Biochemist: The target is a nucleotidyltransferase domain-containing protein from Bacteroidales, with this sequence: MRHQQVINQIRQLLKRVVPEAEVILYGSQARGDAQNESDIDLLILINDKVLTPEYEHTIIRALYELEVASGVIISPIIMSHQQWNNRPFHTPFSINIMNEGVIL

The starting nanobody, numbered sequentially along its chain, is: QVQLQESGGGLVAAGGSLRLSCAASGNTFGISFMGWYRQAPGKERELVASIGELGVTNYADSVKGRFTISRDNAKNTVYLAMASLKPEDTAVYYCAARRFRPRGGYAGDESFWDYWGQGTQVTVSS

Modelled complex:
């Protein structure tokens, strides 16, 4: 699985630069049915107290370096734990994460 | 507005080692990536290695395990340690640099890079 190396790099780099973030892999990479051209889909949950524009920029900058180095598209969704927990309806997105999400 | 100066090239026997350096000068604020390309006679220029400001690296398959890229962000200098050199590594080696932009690209694409050095010759004798 070629994208596994990039997923490992995501884990290592984000742990170093944004250790407070909870990083969840979902989508085809988490299911194990990804094609070679598939994106790496990430949900990134951050403590409400540390979620600032600067913190988000740090995450985006780190993922940008990995995209440039690997040529693999990384598609993050960044929100606070409060934002995630306060969603009023179960959507297909929420259900997919609950069923298949992999904590990195 | 950014000048890149390579050094460390030369003639070396097969199996030998060289260390290339490239210093960036001028308006170097915001340089996000540095890298090395090479062009052998009669071939297209190809990416050898790249390194981001956060230390994320990429290597061509042909040099993995033999070459190591590193970077000193304070000096705006990138290095290429080349070991176990082969005659097919003979080429002009070019330093390249990219200023940060939010929209991406791929380091293997020549259009990704904003600045280029003049090149340094590496010749590996058999």
């Amino acid at each position: 699985m070629r994208h596994q190396q990039v997923i490992n790099q995501i884990r290592q780099l984000l742990k170093r630069v944004v250790p407070e973030a909870e990083v969840i892999l979902y989508g085809s990479q988490a299911r194990g049915d990804a094609q070679n051209e598939s994106d790496i889909d990430l949900l990134i949950l951050i403590n409400d107290k540390v979620l600032t524009p600067e913190y988000e920029h740090t995450i985006i900058r780190a993922l940008y370096e990995l995209e440039v180095a690997s040529g693999v598209i990384i598609s993050p969704i960044i929100m606070s734990h409060q934002q995630w927990n306060n969603r009023p309806f179960h959507t297909p997105f929420s259900i997919n994460i609950m069923n298949e999400g992999v904590i990195l | 507005q950014v000048q890149l100066q390579e050094s460390g090239g030369g003639l070396v026997a097969a199996g030998g080692s060289l260390r290339l350096s490239c210093a960036a000068s001028g308006n170097t604020f915001g340089i996000s990536f540095m890298g090395w390309y090479r062009q052998a006679p009669g071939k297209e220029r190809e990416l050898v290695a790249s390194i981001g400001e956060l230390g994320v690296t990429n290597y061509a398959d042909s040099v993995k395990g033999r070459f190591t890229i590193s970077r000193d962000n304070a000096k705006n200098t990138v290095y290429l340690a080349m070991a176990s050199l082969k005659p097919e590594d003979t080429a002009v080696y070019y330093c390249a640099a990219r200023r940060f932009r939010p929209r991406g690209g791929y380091a293997g694409d020549e259009s990704f890079w904003d600045y280029w050095g003049q090149g340094t010759q590496v010749t590996v004798s058999s």

Structural biologist: All the structures and outcomes here are computed predictions, and none has been tested experimentally.

Biochemist: What does Leu54Phe+Phe112Tyr do to the nanobody?

Structural biologist: It is expected to hurt. In the starting design, Leu54 in CDR2 lies against target Ala62 and Glu65, its backbone hydrogen bonding to Arg16 and Glu65, while Phe112 in CDR3 covers target Val68. The candidate has no reliable placement, so I can't tell which larger side chain is responsible.

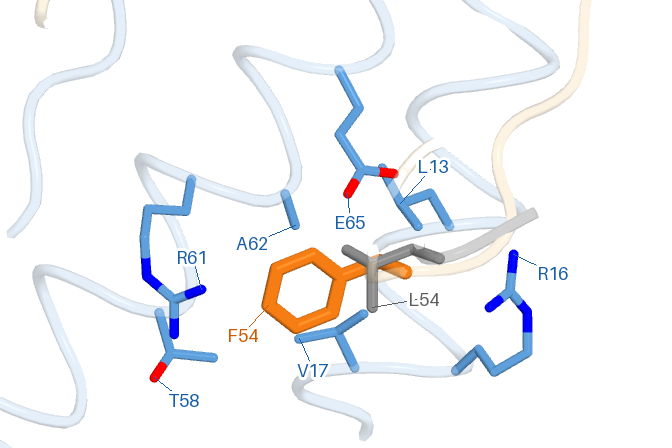
Leu54Phe near target Arg16, Ala62 and Glu65, with the old side chain gray, the new one orange and target residues blue. Dashes in these pictures mark polar contacts in a single prediction; the discussion ignores those that don't recur across predictions.

Biochemist: What about Phe100Tyr, in CDR3?

Structural biologist: That one is predicted to be advantageous, and it becomes the baseline. Tyrosine keeps the ring contact with target Arg61 and Tyr64, and binder Ser32 gains a hydrogen bond to Tyr64. A ring with a polar tip may suit this partly polar patch, though the hydroxyl has no evident partner.

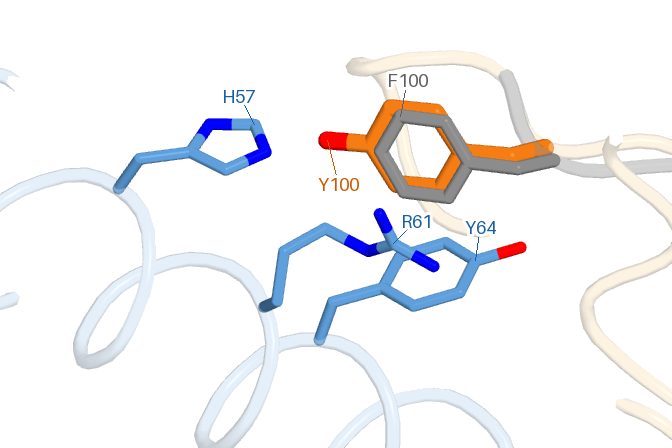
Phe100Tyr with target His57, Arg61 and Tyr64.

Biochemist: How does Glu53Asp+Gly104Ile compare with that baseline?

Structural biologist: It is computed to be unfavorable. The shorter acid in CDR2 retains the salt bridge to target Arg61 and the backbone hydrogen bond to Glu65. Isoleucine in CDR3 only grazes target Tyr64 and Glu67. Tyr64 loses its bond to binder Ser32 and gains bonds to the backbone of binder Arg101 and Arg103, an exchange that doesn't clearly explain the decline.

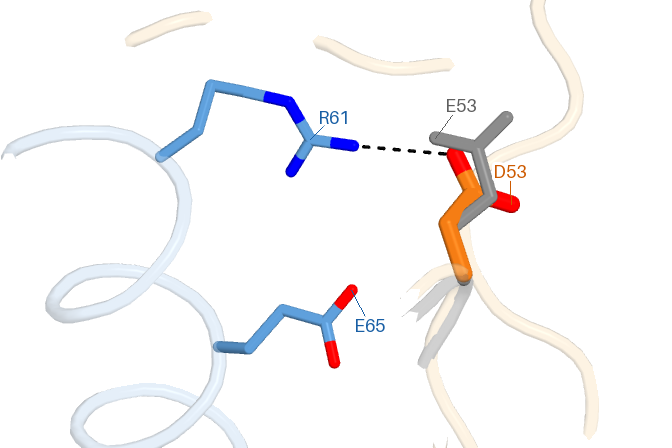
Glu53Asp with target Arg61 and Glu65.

Biochemist: And Glu53Lys+Phe112Met?

Structural biologist: The pair is predicted to be severely damaging, and no dependable complex emerges. Lysine replaces the acid that pairs with target Arg61, so charge repulsion is a plausible cause. But methionine also removes the ring lying on target Val68, and the effects can't be separated.

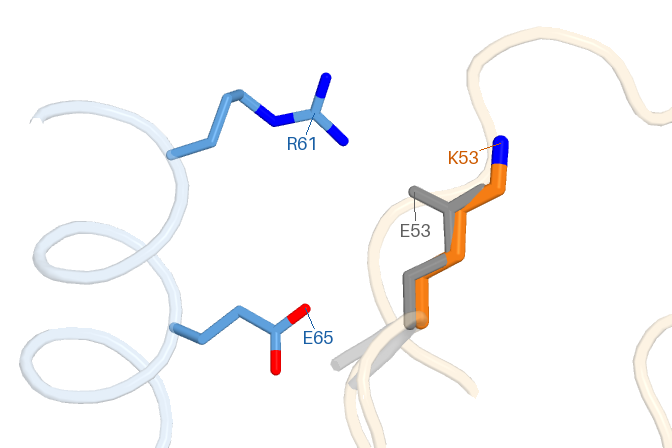
Glu53Lys, laid onto the earlier design's pose, with target Arg61 and Glu65.

Biochemist: What happens with Ser32Leu+Tyr100Glu?

Structural biologist: It is predicted to be tolerated, without displacing the baseline. Leucine in CDR1 gives up serine's hydrogen bond to target Tyr64 and leans on Arg61, as binder Leu54 now does too. Glu100 hardly reaches Arg61, despite the opposite charge, and binder Val56 loses its backbone bond to target Glu65. The new packing may offset these losses.

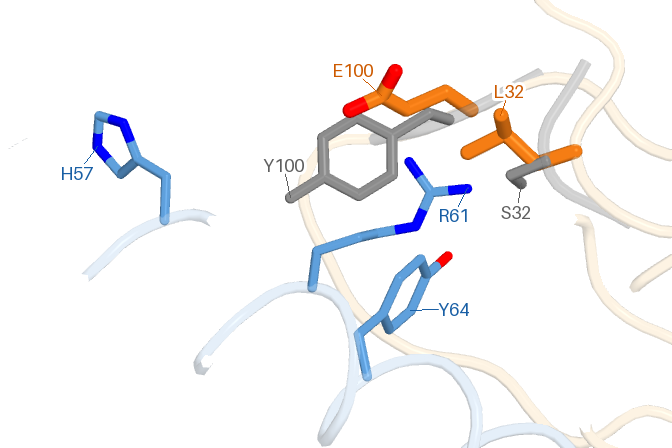
Ser32Leu+Tyr100Glu with target His57, Arg61 and Tyr64.

Biochemist: Does Arg103Gly make a difference?

Structural biologist: It is computed to be neutral, so the baseline stays. Arginine and glycine at this CDR3 position both just brush target Tyr64, which suggests the long side chain contributes little.

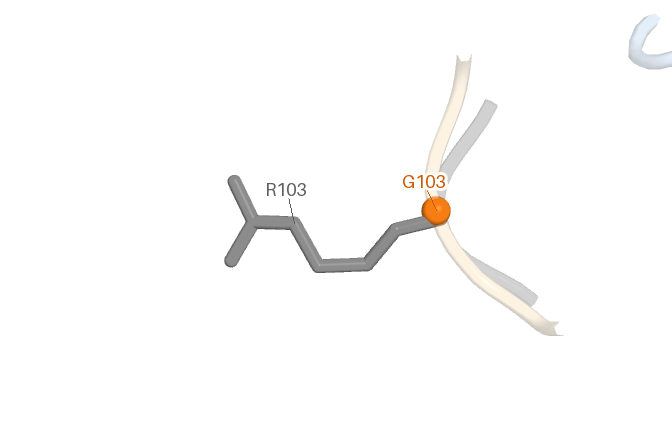
Arg103Gly, with no target residue close enough to be drawn.

Biochemist: How does Val56Ile+Asp109Arg fare?

Structural biologist: This candidate is expected to hurt. Isoleucine in CDR2 meets the same target residues as valine, Leu13, Glu65 and Leu66, but lacks the backbone bond to Glu65. Binder Ser32 and Leu54 lose their bonds to target Tyr64 and Arg16, respectively, although the backbone of binder Arg101 gains one to Tyr64. Position 109 makes no lasting contact with either charge, so any effect from it would be indirect.

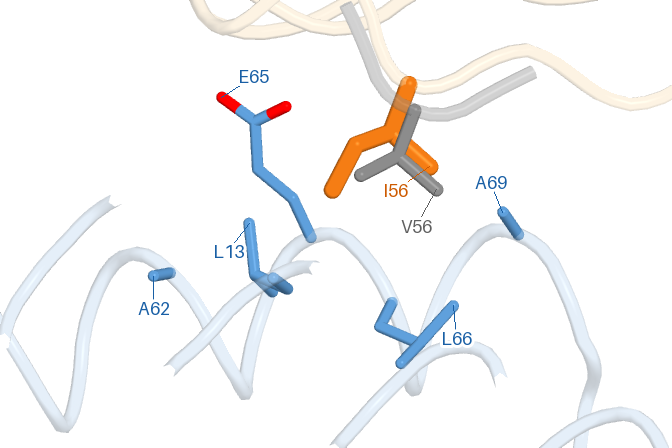
Val56Ile with target Leu13, Glu65 and Leu66.

Biochemist: What comes of Ser32Asn+Tyr100Phe?

Structural biologist: It is computed to be unfavorable. Asparagine only skims target Tyr64, losing serine's hydrogen bond, and the ring at binder position 100 keeps Tyr64 but lets go of Arg61. That fits the earlier preference for tyrosine, though either substitution could contribute.

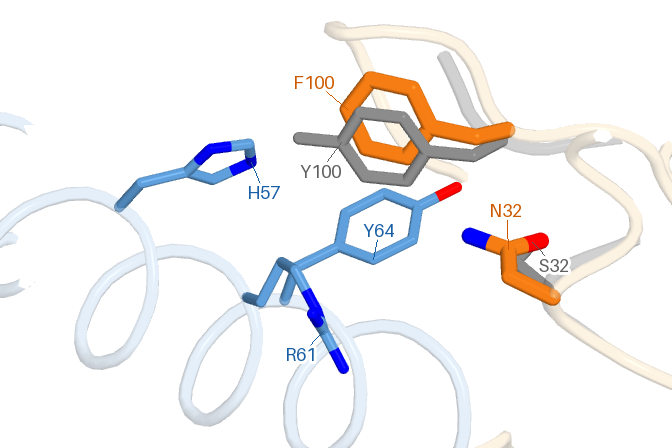
Ser32Asn+Tyr100Phe with target His57, Arg61 and Tyr64.

Biochemist: And Ser32Phe+Arg98Tyr?

Structural biologist: Together they are expected to help, and both join Tyr100 in the baseline. Phe32 spreads across target Arg61, Tyr64 and Glu65. In CDR3, Tyr98 hydrogen bonds to target Tyr64, which arginine scarcely reached, perhaps replacing the bond from serine. Binder Phe33 shifts from Tyr64 toward Ala69, and Leu54 reaches target Leu13. The broader coverage apparently outweighs binder Glu53 coming close to the similarly charged target Glu65.

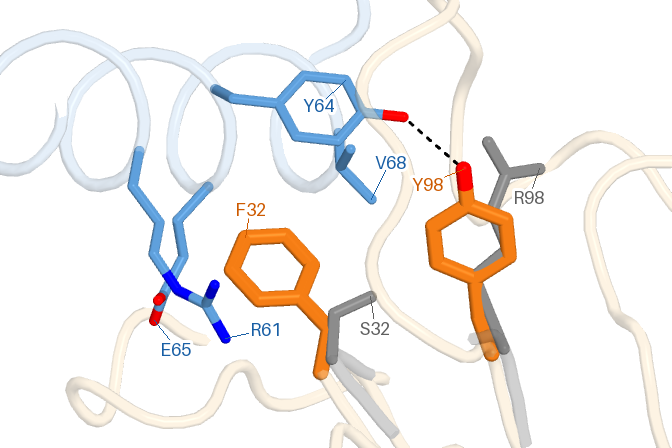
Ser32Phe+Arg98Tyr with target Arg61, Tyr64, Glu65 and Val68.

Biochemist: What is the result for Gly104Trp+Gly105Val?

Structural biologist: It is predicted to be highly damaging. The two CDR3 glycines touch the target only lightly. Tryptophan adds real contact with target Tyr64 and Glu67, while valine stays at the fringe of those residues and Val68. Since added contact doesn't explain a loss, I suspect the loop needs a backbone shape that glycine allows.

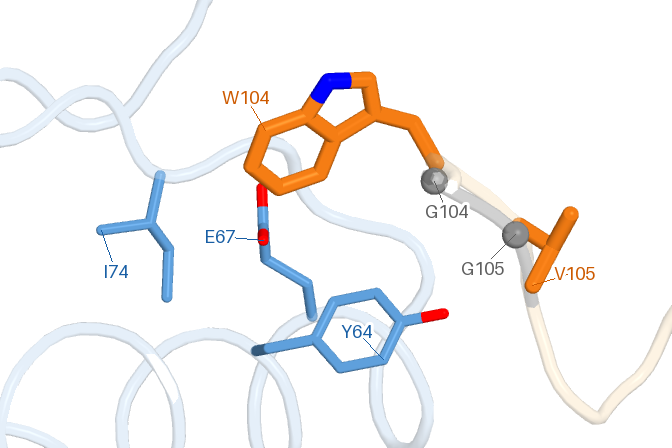
Gly104Trp+Gly105Val with target Tyr64, Glu67 and Ile74.

Biochemist: What does Arg103Gly do on the present baseline?

Structural biologist: It is again predicted to be tolerated, and is not carried forward. Where arginine made glancing contact with target Tyr64, the glycine backbone now hydrogen bonds to it, as does that of binder Arg101. The extra bonds bring no clear gain.

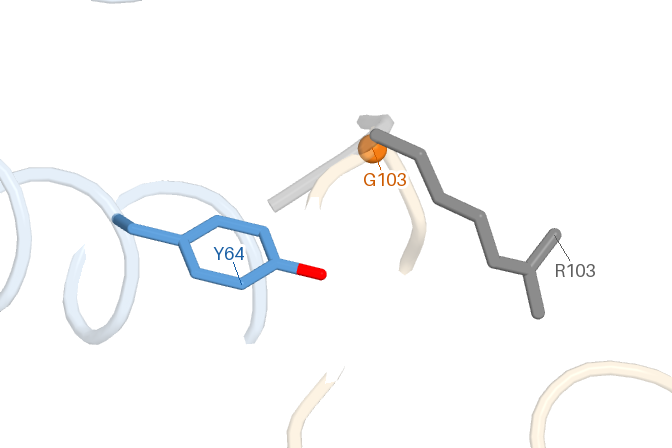
Arg103Gly with target Tyr64.

Biochemist: How about Phe33Val+Val56Ile?

Structural biologist: This pair is computed to be favorable, and the baseline takes both. In CDR1, Phe33 lay across target Glu65, Val68 and Ala69, whereas valine merely grazes Val68. Ile56 keeps its contacts with target Glu65 and Leu66, including the backbone bond to Glu65, and reaches Leu13 as binder Leu54 leaves it. Binder Arg101 gains a backbone bond to target Tyr64. A smaller residue 33 might relieve crowding beside Phe32. Val56Ile also appeared in an unfavorable pair, so it can't be credited alone.

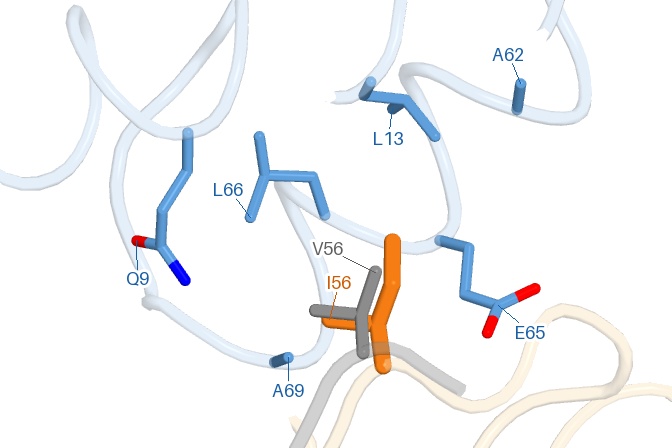
Val56Ile with target Leu13, Glu65, Leu66 and Ala69.

Biochemist: Where does Leu54Ser+Phe112Trp land?

Structural biologist: It is expected to hurt badly. Serine hydrogen bonds to target Glu65, but leucine's packing on Ala62 and Glu65 disappears, along with the backbone bond to Arg16. Tryptophan still covers target Val68. Binder Ile56 leaves target Leu13, and Tyr64 trades backbone bonds from binder Arg101 and Gly104 for one from Arg103. Lost nonpolar contact in CDR2 is a likely contributor, though the larger ring may matter too.

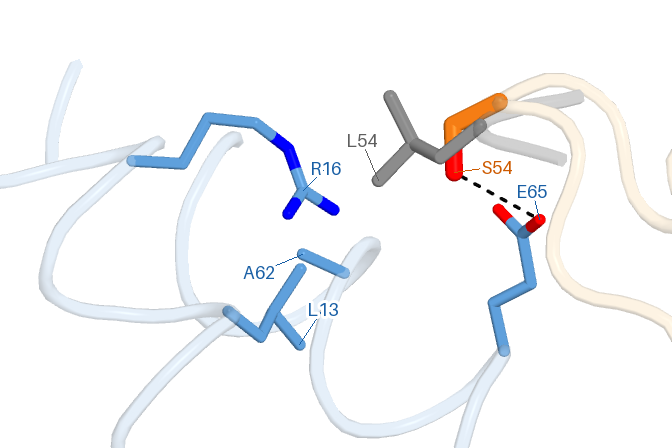
Leu54Ser with target Leu13, Arg16, Ala62 and Glu65.

Biochemist: And Gly105Ile by itself?

Structural biologist: It is computed to be strongly unfavorable. Glycine skirts target Glu67 and Val68, and isoleucine only Val68. The losses spread along CDR3: Tyr98 no longer rests against target Tyr64, Gly104 loses its backbone bond to that residue, and Tyr106 leaves target Ala69. As with valine here, a branched side chain probably distorts the loop.

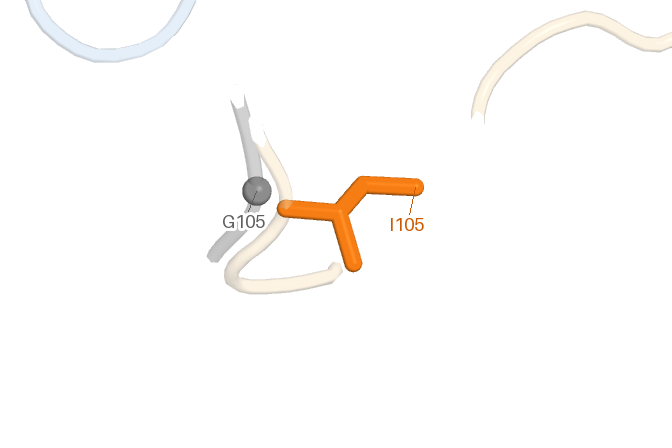
Gly105Ile, with no target residue close enough to be drawn.

Biochemist: What does Gly52Ala+Leu54Tyr give?

Structural biologist: The prediction is that it is very damaging, with no trustworthy binding arrangement. In the baseline, binder Gly52 sits at the edge of target Glu65, and Leu54 fits against Ala62 and Glu65. Extra bulk at either place could keep CDR2 from seating on the helix.

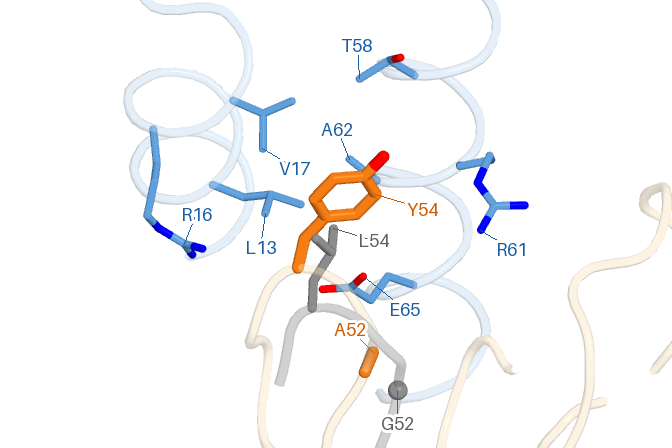
Gly52Ala+Leu54Tyr with target Arg16, Arg61, Ala62 and Glu65.

Biochemist: And Pro102Arg+Tyr106Phe?

Structural biologist: It is predicted to be tolerated, leaving the baseline unchanged. Proline grazes target Tyr64, and arginine adds only faint contact with His57 and Ile60. Phe106 covers target Ala69, Ser70 and Gly71 just as tyrosine does, so the hydroxyl seems dispensable. Binder Arg101 loses its backbone bond to Tyr64 at no apparent net cost.

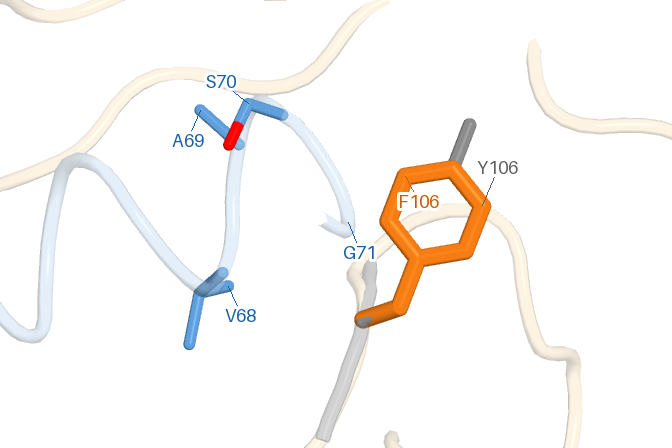
Tyr106Phe with target Val68, Ala69, Ser70 and Gly71.

Biochemist: Which design is best overall?

Structural biologist: The one carrying Ser32Phe+Phe33Val+Val56Ile+Arg98Tyr+Phe100Tyr. It is predicted to be far better than the start, with a confidently modelled interface, and its sequence is: QVQLQESGGGLVAAGGSLRLSCAASGNTFGIFVMGWYRQAPGKERELVASIGELGITNYADSVKGRFTISRDNAKNTVYLAMASLKPEDTAVYYCAAYRYRPRGGYAGDESFWDYWGQGTQVTVSS

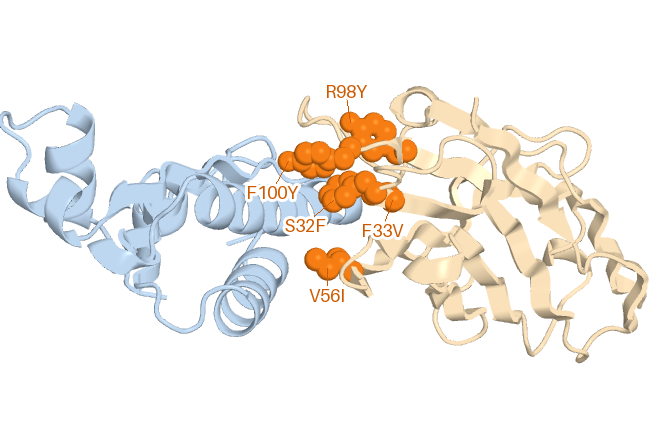
The whole final complex, with the target pale blue, the binder pale orange and side chains that differ from the start as orange spheres.

Biochemist: So what does this target want from a binder?

Structural biologist: The predictions favor covering the helix face that carries target Arg61, Tyr64, Glu65 and Val68. Aromatic side chains suit the region around Tyr64, with binder Phe32 and Tyr100 also lying against Arg61, and Tyr98 supplying a hydrogen bond. With those rings in place, the small Val33 is favored in combination with Ile56.

In CDR2, they favor an acid at 53 facing target Arg61, and medium-sized aliphatic residues at 54 and 56 against target Ala62, Leu13 and Leu66. The backbone of this loop hydrogen bonds to target Glu65 and Arg16. Toward the end of the helix, binder Phe112 covers target Val68, Asn58 and Ala107 bond to the backbone of target Ala69 and Val68, respectively, and either tyrosine or phenylalanine serves at binder position 106. Positions 102 and 103 appear permissive.

The clearest thing to avoid is a branched side chain in place of binder Gly105. The predictions also discourage bulk at 104, lysine at 53, and replacing Gly52, Leu54 or Phe112, although those substitutions appear only in pairs. Extra contacts seem worthwhile only when the loops can keep their fit to the helix.